# Nanobody mutants against a DUF2470 protein

Our target was a DUF2470 domain-containing protein from Microbacterium: MKRVTYDDATYLIAADAAEALSEYARVLAHAGSADAVTLRCLSSDGDAVQATFLLHAHTPLLVEPTSCELDAPDNGDAIGELRDRIDRMQHPASRGNEQP

We started from this nanobody, numbered sequentially along the chain: QVQLVESGGGLVQAGGSLRLSCAASGYTSSIDVMGWYRQAPGKERELVAGILIKRGSTYYADSVKGRFTISRDNAKNTVYLQMNSLKPEDTAVYYCAAGDASQVGFAYWGQGTQVTVSS

Computed backbone of the complex, before any changes:
């Protein structure tokens, strides 16, 4: 898992979900855009939680590798949606429908 | 499911103020984030201000910092956007938006309210 620090809170998130979150934040910052993302995480107490991230150019987001081997909450659907949004922003003339 | 209804838009002179309201109804207890988007003609829709419902953390686009304030009425499931020192560049359709934990991003949208700032 990776450790994600957001707005003074720390979460443990599956590595692929944390990477998708970080890439989306970078793409949004470059485009001067913002969005909200909710992921299934472990809190600092080890509890399963859902955390919402407001992503923008000045997002206080830090992603760090860990040796943690706990089972990560599944974010497969969210990762798919994040990757689709990233692709649409990097290819604005592509066919994909923008969501409201 | 959630319905969002905006109000408070209109025509105002530069330097003036407007207060937008967004009333949420339906399964509002599931809402984790609310915000205001705007879209000017020929431009992409942008998030102007946002608020995390539980944490209370706020976001403002650089173009509106110090002029716009997002707030929430805890008793009424209503979010406000106080817009002060308005400029012609603020002319846009303003949309209330909300998200919950079941979806990525802002899944619920209002119909939009026109704000026009004349010089």
């Amino acid at each position: 898992m990776k450790r994600v620090t957001y707005d003074d809170a720390t979460y443990l998130i599956a590595a692929d979900a944390a990477e998708a979150l970080s890439e989306y934040a970078r793409v949004l910052a470059h485009a001067g855009s913002a969005d909200a993302v909710t992921l299934r995480c472990l809190s600092s107490d080890g509890d399963a939680v859902q955390a919402t991230f407001l992503l923008h150019a000045h997002t206080p987001l830090l992603v760090e590798p860990t040796s943690c081997e706990l089972d990560a909450p599944d974010n497969g659907d969210a990762i798919g949606e994040l990757r689709d949004r990233i692709d649409r922003m990097q290819h604005p003339a592509s066919r994909g429908n923008e969501q409201p | 499911q959630v319905q969002l209804v905006e109000s408070g838009g209109g025509l105002v002179q530069a330097g003036g103020s407007l207060r937008l309201s967004c009333a949420a109804s339906g399964y509002t207890s599931s809402i984790d984030v609310m915000g205001w988007y705007r879209q000017a003609p020929g431009k992409e829709r942008e998030l102007v201000a946002g608020i995390l419902i539980k944490r209370g953390s706020t976001y403002y686009a650089d173009s509106v910092k110090g002029r716009f304030t997002i707030s929430r009425d805890n008793a009424k499931n209503t979010v406000y956007l106080q817009m002060n020192s308005l400029k012609p560049e603020d002319t846009a359709v303003y949309y209330c938006a909300a998200g919950d934990a079941s979806q990525v991003g802002f899944a619920y949208w209002g119909q939009g309210t026109q704000v026009t700032v004349s010089s």

Every structure and binding effect you will meet here was predicted, and none was measured.

## Glutamate in place of Asp32, histidine in place of Gly50

We begin with glutamate at binder position 32 and histidine at 50, a mutant strongly disfavored by the calculation. Asp32 in CDR1 had only grazed target Thr52, and Gly50 in CDR2 target Leu54. Both side chains grew, and no reliable complex emerged, though we could not tell which mutation was responsible.

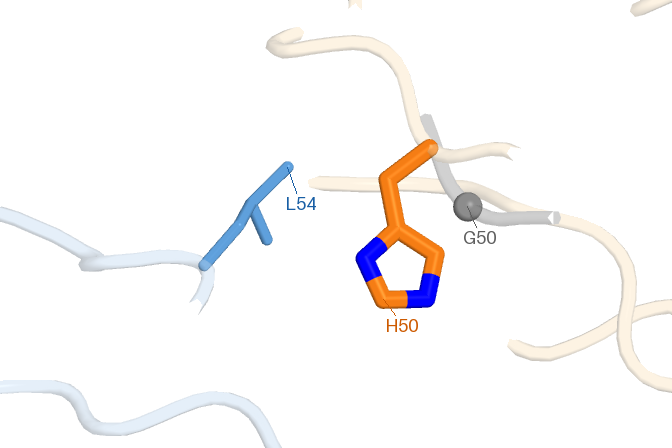
Histidine (orange) in place of binder Gly50 (gray), with target Leu54 (blue). Only one of the repeated predictions is pictured each time, with dashes for its possible hydrogen bonds; a bond that most other predictions lack is treated as absent in the text.

## Tryptophan in place of Tyr59

With tryptophan at 59 in CDR2, the modelled interface deteriorated. Like tyrosine, it lay against target Ala34 and His56, but binder Val33 lost its contact with target Thr52. Perhaps the larger ring nudged the binder aside.

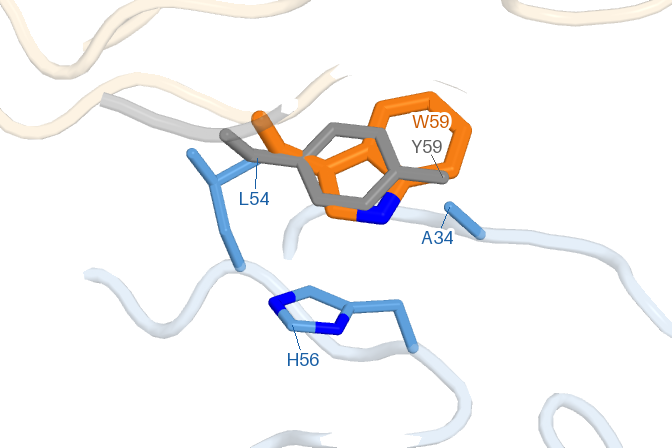
Tryptophan in place of Tyr59, with target Ala34, Leu54 and His56.

## Leucine in place of Gly105, isoleucine in place of Phe106

Leucine at 105 with isoleucine at 106 was far inferior by the score. In the parent sequence, both CDR3 residues met target Ala36, glycine through a backbone hydrogen bond and phenylalanine through packing. The mutant could not be placed confidently, and either branched side chain might have been the cause.

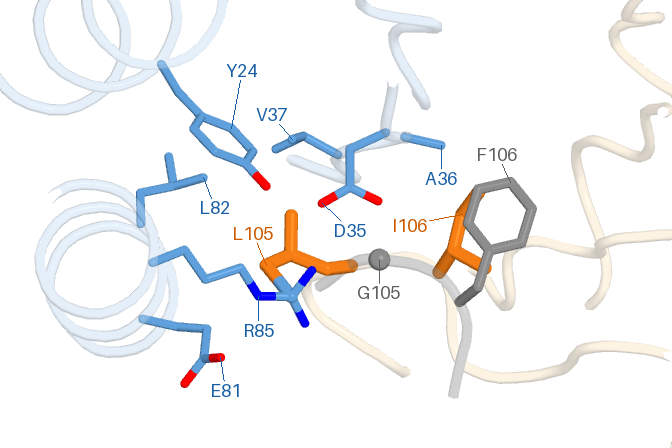
Leucine and isoleucine in place of Gly105 and Phe106, with target residues including Ala36, Val37 and Arg85.

## Glutamate in place of Arg55, threonine in place of Phe106

The calculation heavily disfavored glutamate at 55 with threonine at 106, and gave no dependable binding mode. Arg55 in CDR2 had formed a salt bridge with target Asp7 and hydrogen-bonded to its backbone. Glutamate would plausibly repel that aspartate, while threonine would offer target Ala36 less surface than Phe106 had.

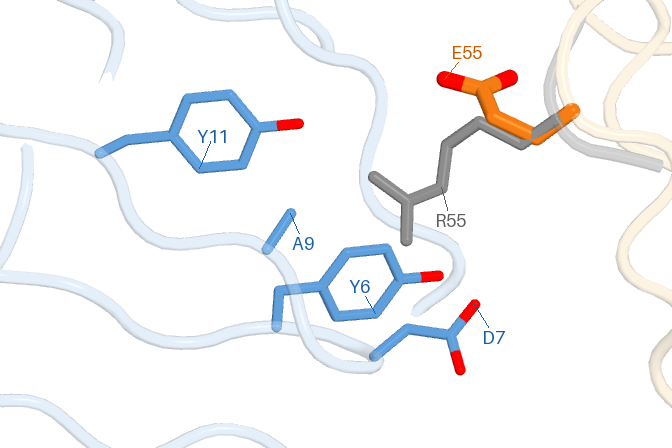
Glutamate in place of Arg55, laid onto the parent's pose, with target Tyr6, Asp7, Ala9 and Tyr11.

## Phenylalanine in place of Leu52

Phenylalanine at binder position 52, in CDR2, proved much inferior by the score. Leucine had rested on the target's strand residues Thr52 and Leu54; with the ring, the pose became uncertain. The spot seemed to need leucine's shape as well as its hydrophobicity.

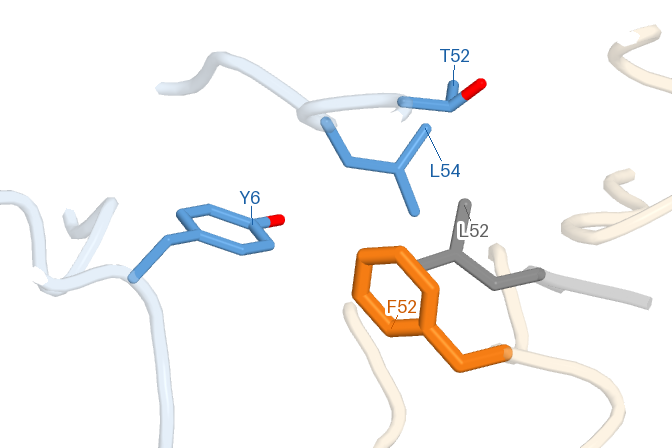
Phenylalanine in place of Leu52, with target Tyr6, Thr52 and Leu54.

## Arginine in place of Asp32, serine in place of Gln103

Next came arginine at 32 and serine at 103, and the modelled interface improved. Where aspartate had hardly reached the target, arginine hydrogen-bonded to its Gln50 and leaned on its Thr52. In CDR3, Gln103 had lacked a steady partner, and serine just brushed target Thr38. Binder Arg55 also gained a salt bridge to target Asp8. Neither mutation was isolated, so both shared the credit and entered the parent sequence.

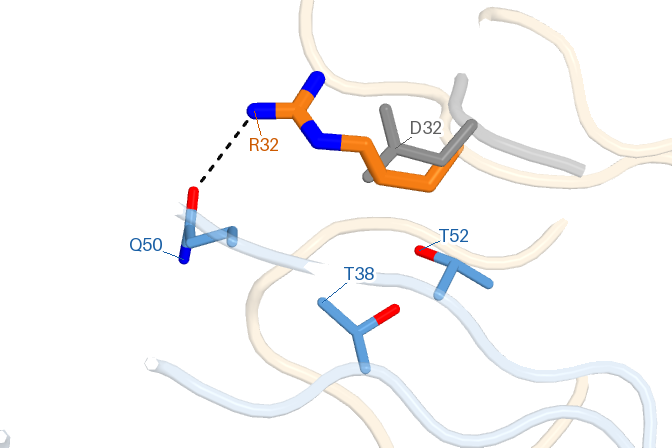
Arginine in place of Asp32, with target Thr38, Gln50 and Thr52.

## Isoleucine in place of Gly105

Isoleucine alone at 105 was sharply disfavored by the calculation. Glycine's backbone had bonded to target Ala36, whereas the mutant had no trustworthy pose. A side chain branching so near the backbone may have strained the loop.

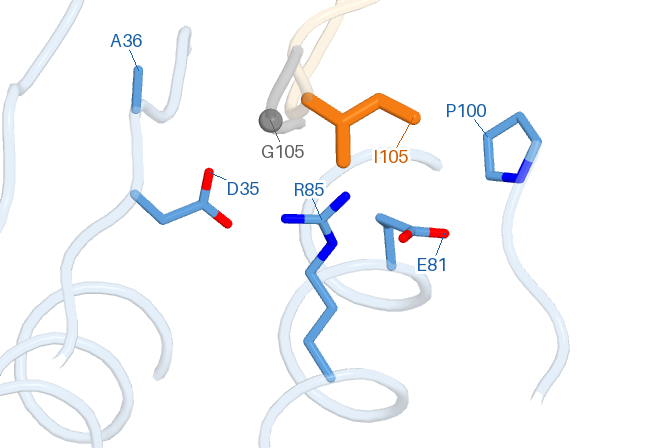
Isoleucine in place of Gly105, with target residues including Asp35, Ala36 and Arg85.

## Tryptophan in place of Leu52

By the score, tryptophan at binder position 52 was greatly inferior. Leucine by now touched target Tyr6 as well as Thr52 and Leu54, and replacing it left the complex unresolved. As with phenylalanine, I would suspect crowding.

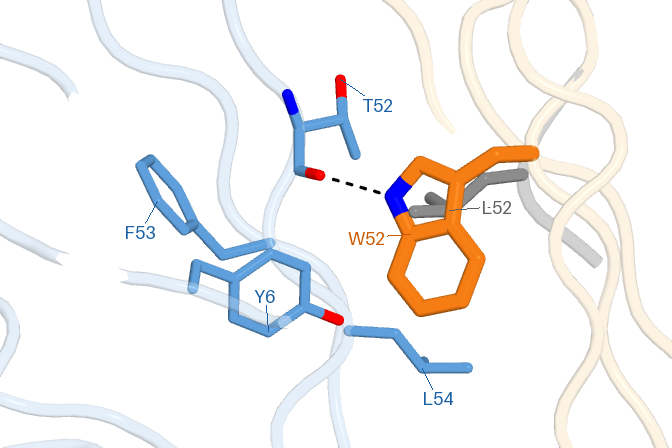
Tryptophan in place of Leu52, with target Tyr6, Thr52, Phe53 and Leu54.

## Phenylalanine in place of Gly105

Phenylalanine at 105 was strongly favored by the calculation and joined the parent sequence. Glycine's backbone bond to target Ala36 gave way to a ring nestled among target Tyr24, Val37, Glu81, Leu82 and Arg85. So there was room here, apparently in a pocket between strand and helices that suited a flat ring better than isoleucine.

Notice how the neighbors adjusted. Binder Val104 let go of target Leu82 and Arg85 and made a backbone hydrogen bond with Thr38. Binder Arg32 left target Thr52 to lie against Gln50 and bond to its backbone.

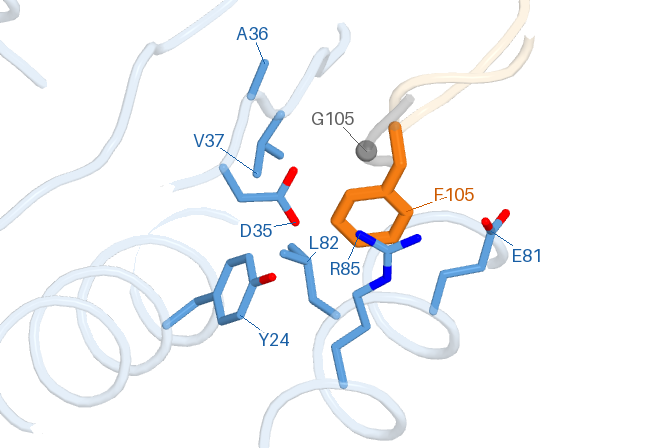
Phenylalanine in place of Gly105, with target residues including Tyr24, Val37, Glu81, Leu82 and Arg85.

## Tryptophan in place of Leu52, alongside Phe105

When tryptophan at binder position 52 was tried on this parent sequence, the modelled interface deteriorated severely. Leucine's fit against target Tyr6, Thr52 and Leu54 again gave way to an uncertain pose. Phe105 evidently could not compensate.

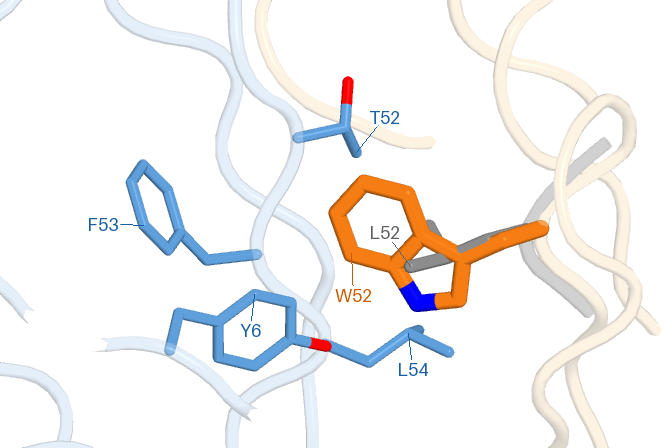
Tryptophan in place of Leu52, laid onto the parent's pose, with target Tyr6, Thr52, Phe53 and Leu54.

## Isoleucine in place of Arg55, phenylalanine in place of Val104

The mutant with isoleucine at 55 and phenylalanine at 104 was far inferior by the score. Arg55 had only skimmed target Ala9 and Tyr11 in this parent's model; isoleucine set a nonpolar group against target Asp7. Phe104 kept valine's backbone bond to target Thr38, but its packing shifted from Ala78 and Glu81 to Asp77 and Ala78. Binder Phe105 lost target Tyr24, so the added ring may have unseated its neighbor, though Ile55 could also have contributed.

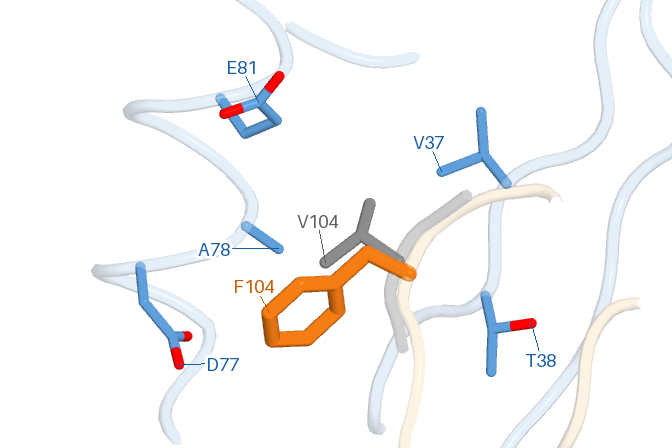
Phenylalanine in place of Val104, with target Val37, Thr38, Asp77, Ala78 and Glu81.

## Threonine in place of Asp100, alanine in place of Phe105

Threonine at 100 and alanine at 105 made the modelled interface deteriorate badly. CDR3 position 100 stayed in faint contact with target Thr38. Alanine, however, traded the ring's extensive packing for glancing contacts with target Asp35, Ala36 and Arg85, and binder Arg32 stopped resting on target Gln50. The emptied pocket was the likelier explanation.

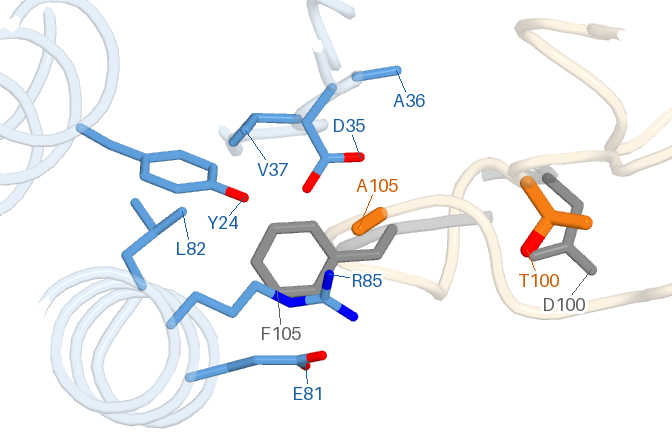
Alanine and threonine in place of Phe105 and Asp100, with target residues including Tyr24, Val37 and Leu82.

## Isoleucine in place of Arg32

The calculation disfavored isoleucine at 32. It lay against target Thr38 and could not reproduce arginine's hydrogen bond to the backbone of target Gln50. Binder Ala101 swapped its own bond to Gln50 for packing. Binder Leu47 and Phe105 picked up target Asp35, but binder Val33 and Leu52 lost target Ala36 and Tyr6, respectively. Position 32 appeared to benefit from a hydrogen-bond donor.

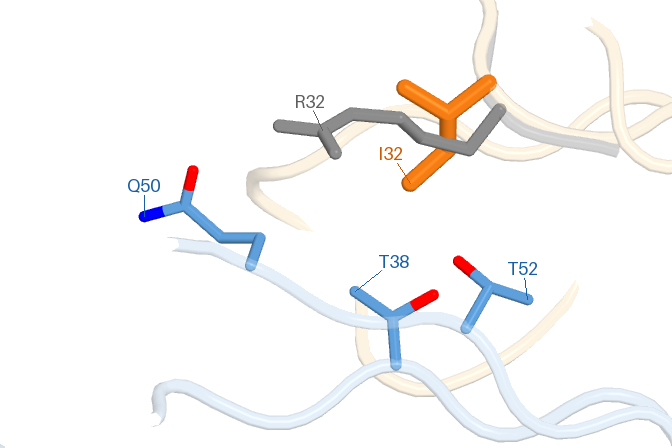
Isoleucine in place of Arg32, with target Thr38, Gln50 and Thr52.

## Glutamine in place of Arg32, histidine in place of Ser57

Glutamine at 32 with histidine at 57 was superior by the score, and this mutant became the parent sequence. Glutamine preserved arginine's packing and its bond to the backbone of target Gln50, suggesting that the charge was dispensable. In CDR2, Ser57 had been only loosely near target Asp7 and Leu54, whereas histidine hydrogen-bonded to Asp7. Binder Ala101 again exchanged its bond to Gln50 for packing. We could not apportion the gain between the mutations.

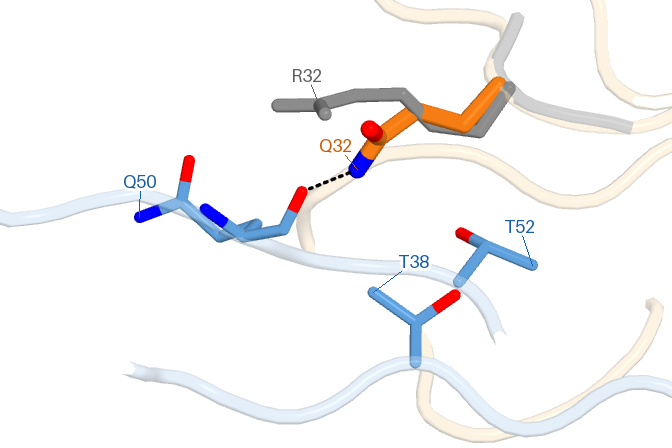
Glutamine in place of Arg32, with target Thr38, Gln50 and Thr52.

## Lysine in place of Tyr59, serine in place of Phe105

With lysine at 59 and serine at 105, the modelled interface deteriorated drastically. Tyr59 had covered target Ala34 and His56, and Phe105 had filled the pocket by target Tyr24 and Leu82. Exchanging both rings for polar groups presumably removed too much packing, and no credible pose remained.

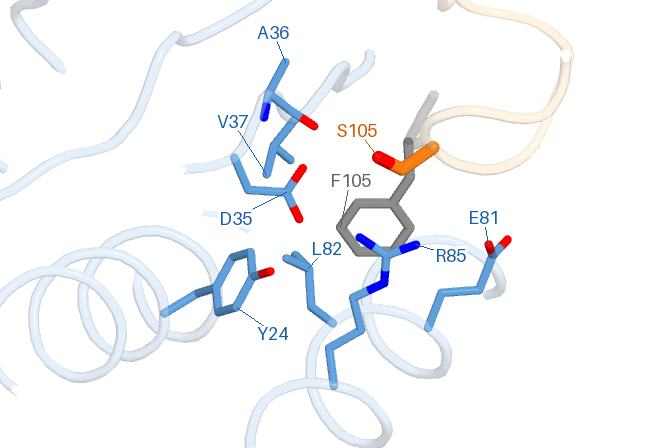
Serine in place of Phe105, laid onto the parent's pose, with target residues including Tyr24, Val37 and Leu82.

## Serine in place of Asp100

Serine at 100 was about level by the score, so we kept aspartate. Both merely brushed target Thr38, and the charge seemed to matter little.

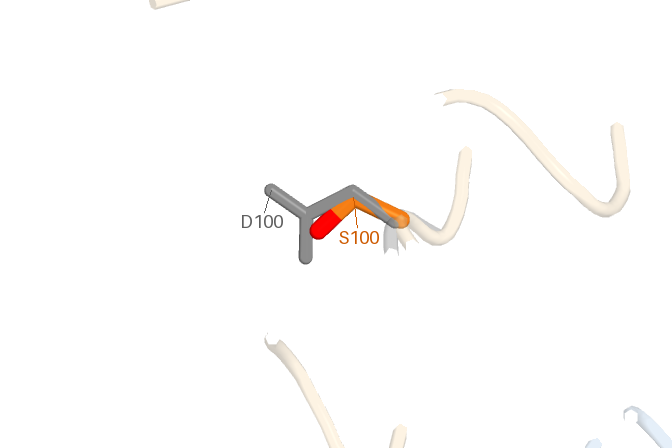
Serine in place of Asp100, with no target residue close enough to be drawn.

## Tyrosine in place of Thr58

Tyrosine at 58 in CDR2 left the modelled interface essentially as good as before, and threonine stayed. Each made only slight contact with target Leu54, so the ring added no real packing, while binder Gln32 ceased to rest on target Gln50.

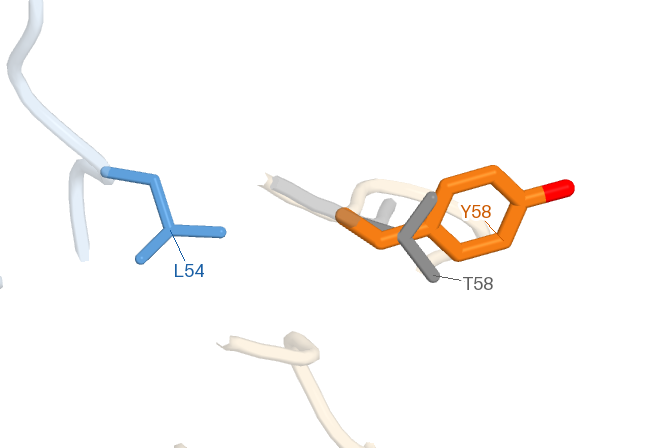
Tyrosine in place of Thr58, with target Leu54.

## What the predictions favored

The best design carried Gln32, His57, Ser103 and Phe105. It had a confidently predicted interface and was far superior by the score to our starting nanobody.

Its sequence was: QVQLVESGGGLVQAGGSLRLSCAASGYTSSIQVMGWYRQAPGKERELVAGILIKRGHTYYADSVKGRFTISRDNAKNTVYLQMNSLKPEDTAVYYCAAGDASSVFFAYWGQGTQVTVSS

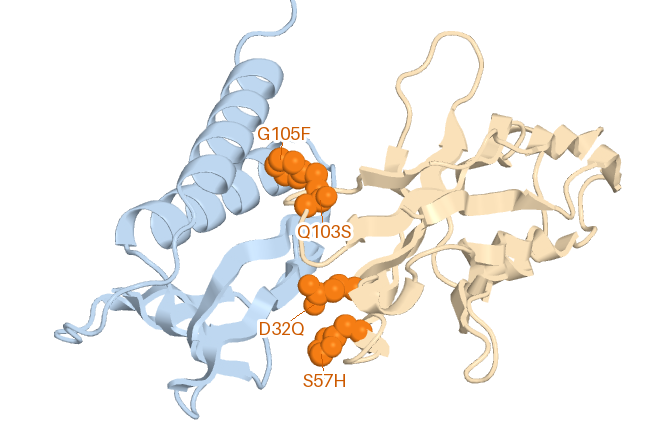
The final complex, target pale blue and binder pale orange, with side chains that differ from the start as orange spheres.

So what did this target want? Above all, the predictions favored phenylalanine at binder position 105, among target Tyr24, Val37, Glu81, Leu82 and Arg85. Beside it, a compact Val104 bonded to the backbone of target Thr38, and Phe106 covered target Ala36. They also favored leucine at 52, against target Tyr6, Thr52 and Leu54, and tyrosine at 59, against target Ala34 and His56. Binder Val33, Leu47 and Ala101 supplied further packing but were never varied.

For polar contacts, the favored designs had a long hydrogen-bond donor at 32 facing target Gln50, with Arg55 and His57 meeting the target's acidic Asp8 and Asp7.

The predictions argued against aromatic rings at 52, tryptophan at 59, and isoleucine at 32 or 105. Small residues or leucine at 105, a ring at 104, and replacements for Arg55 or Phe106 were also disfavored, though only in double mutants. Tyrosine at 58 and serine at 100 made little predicted difference.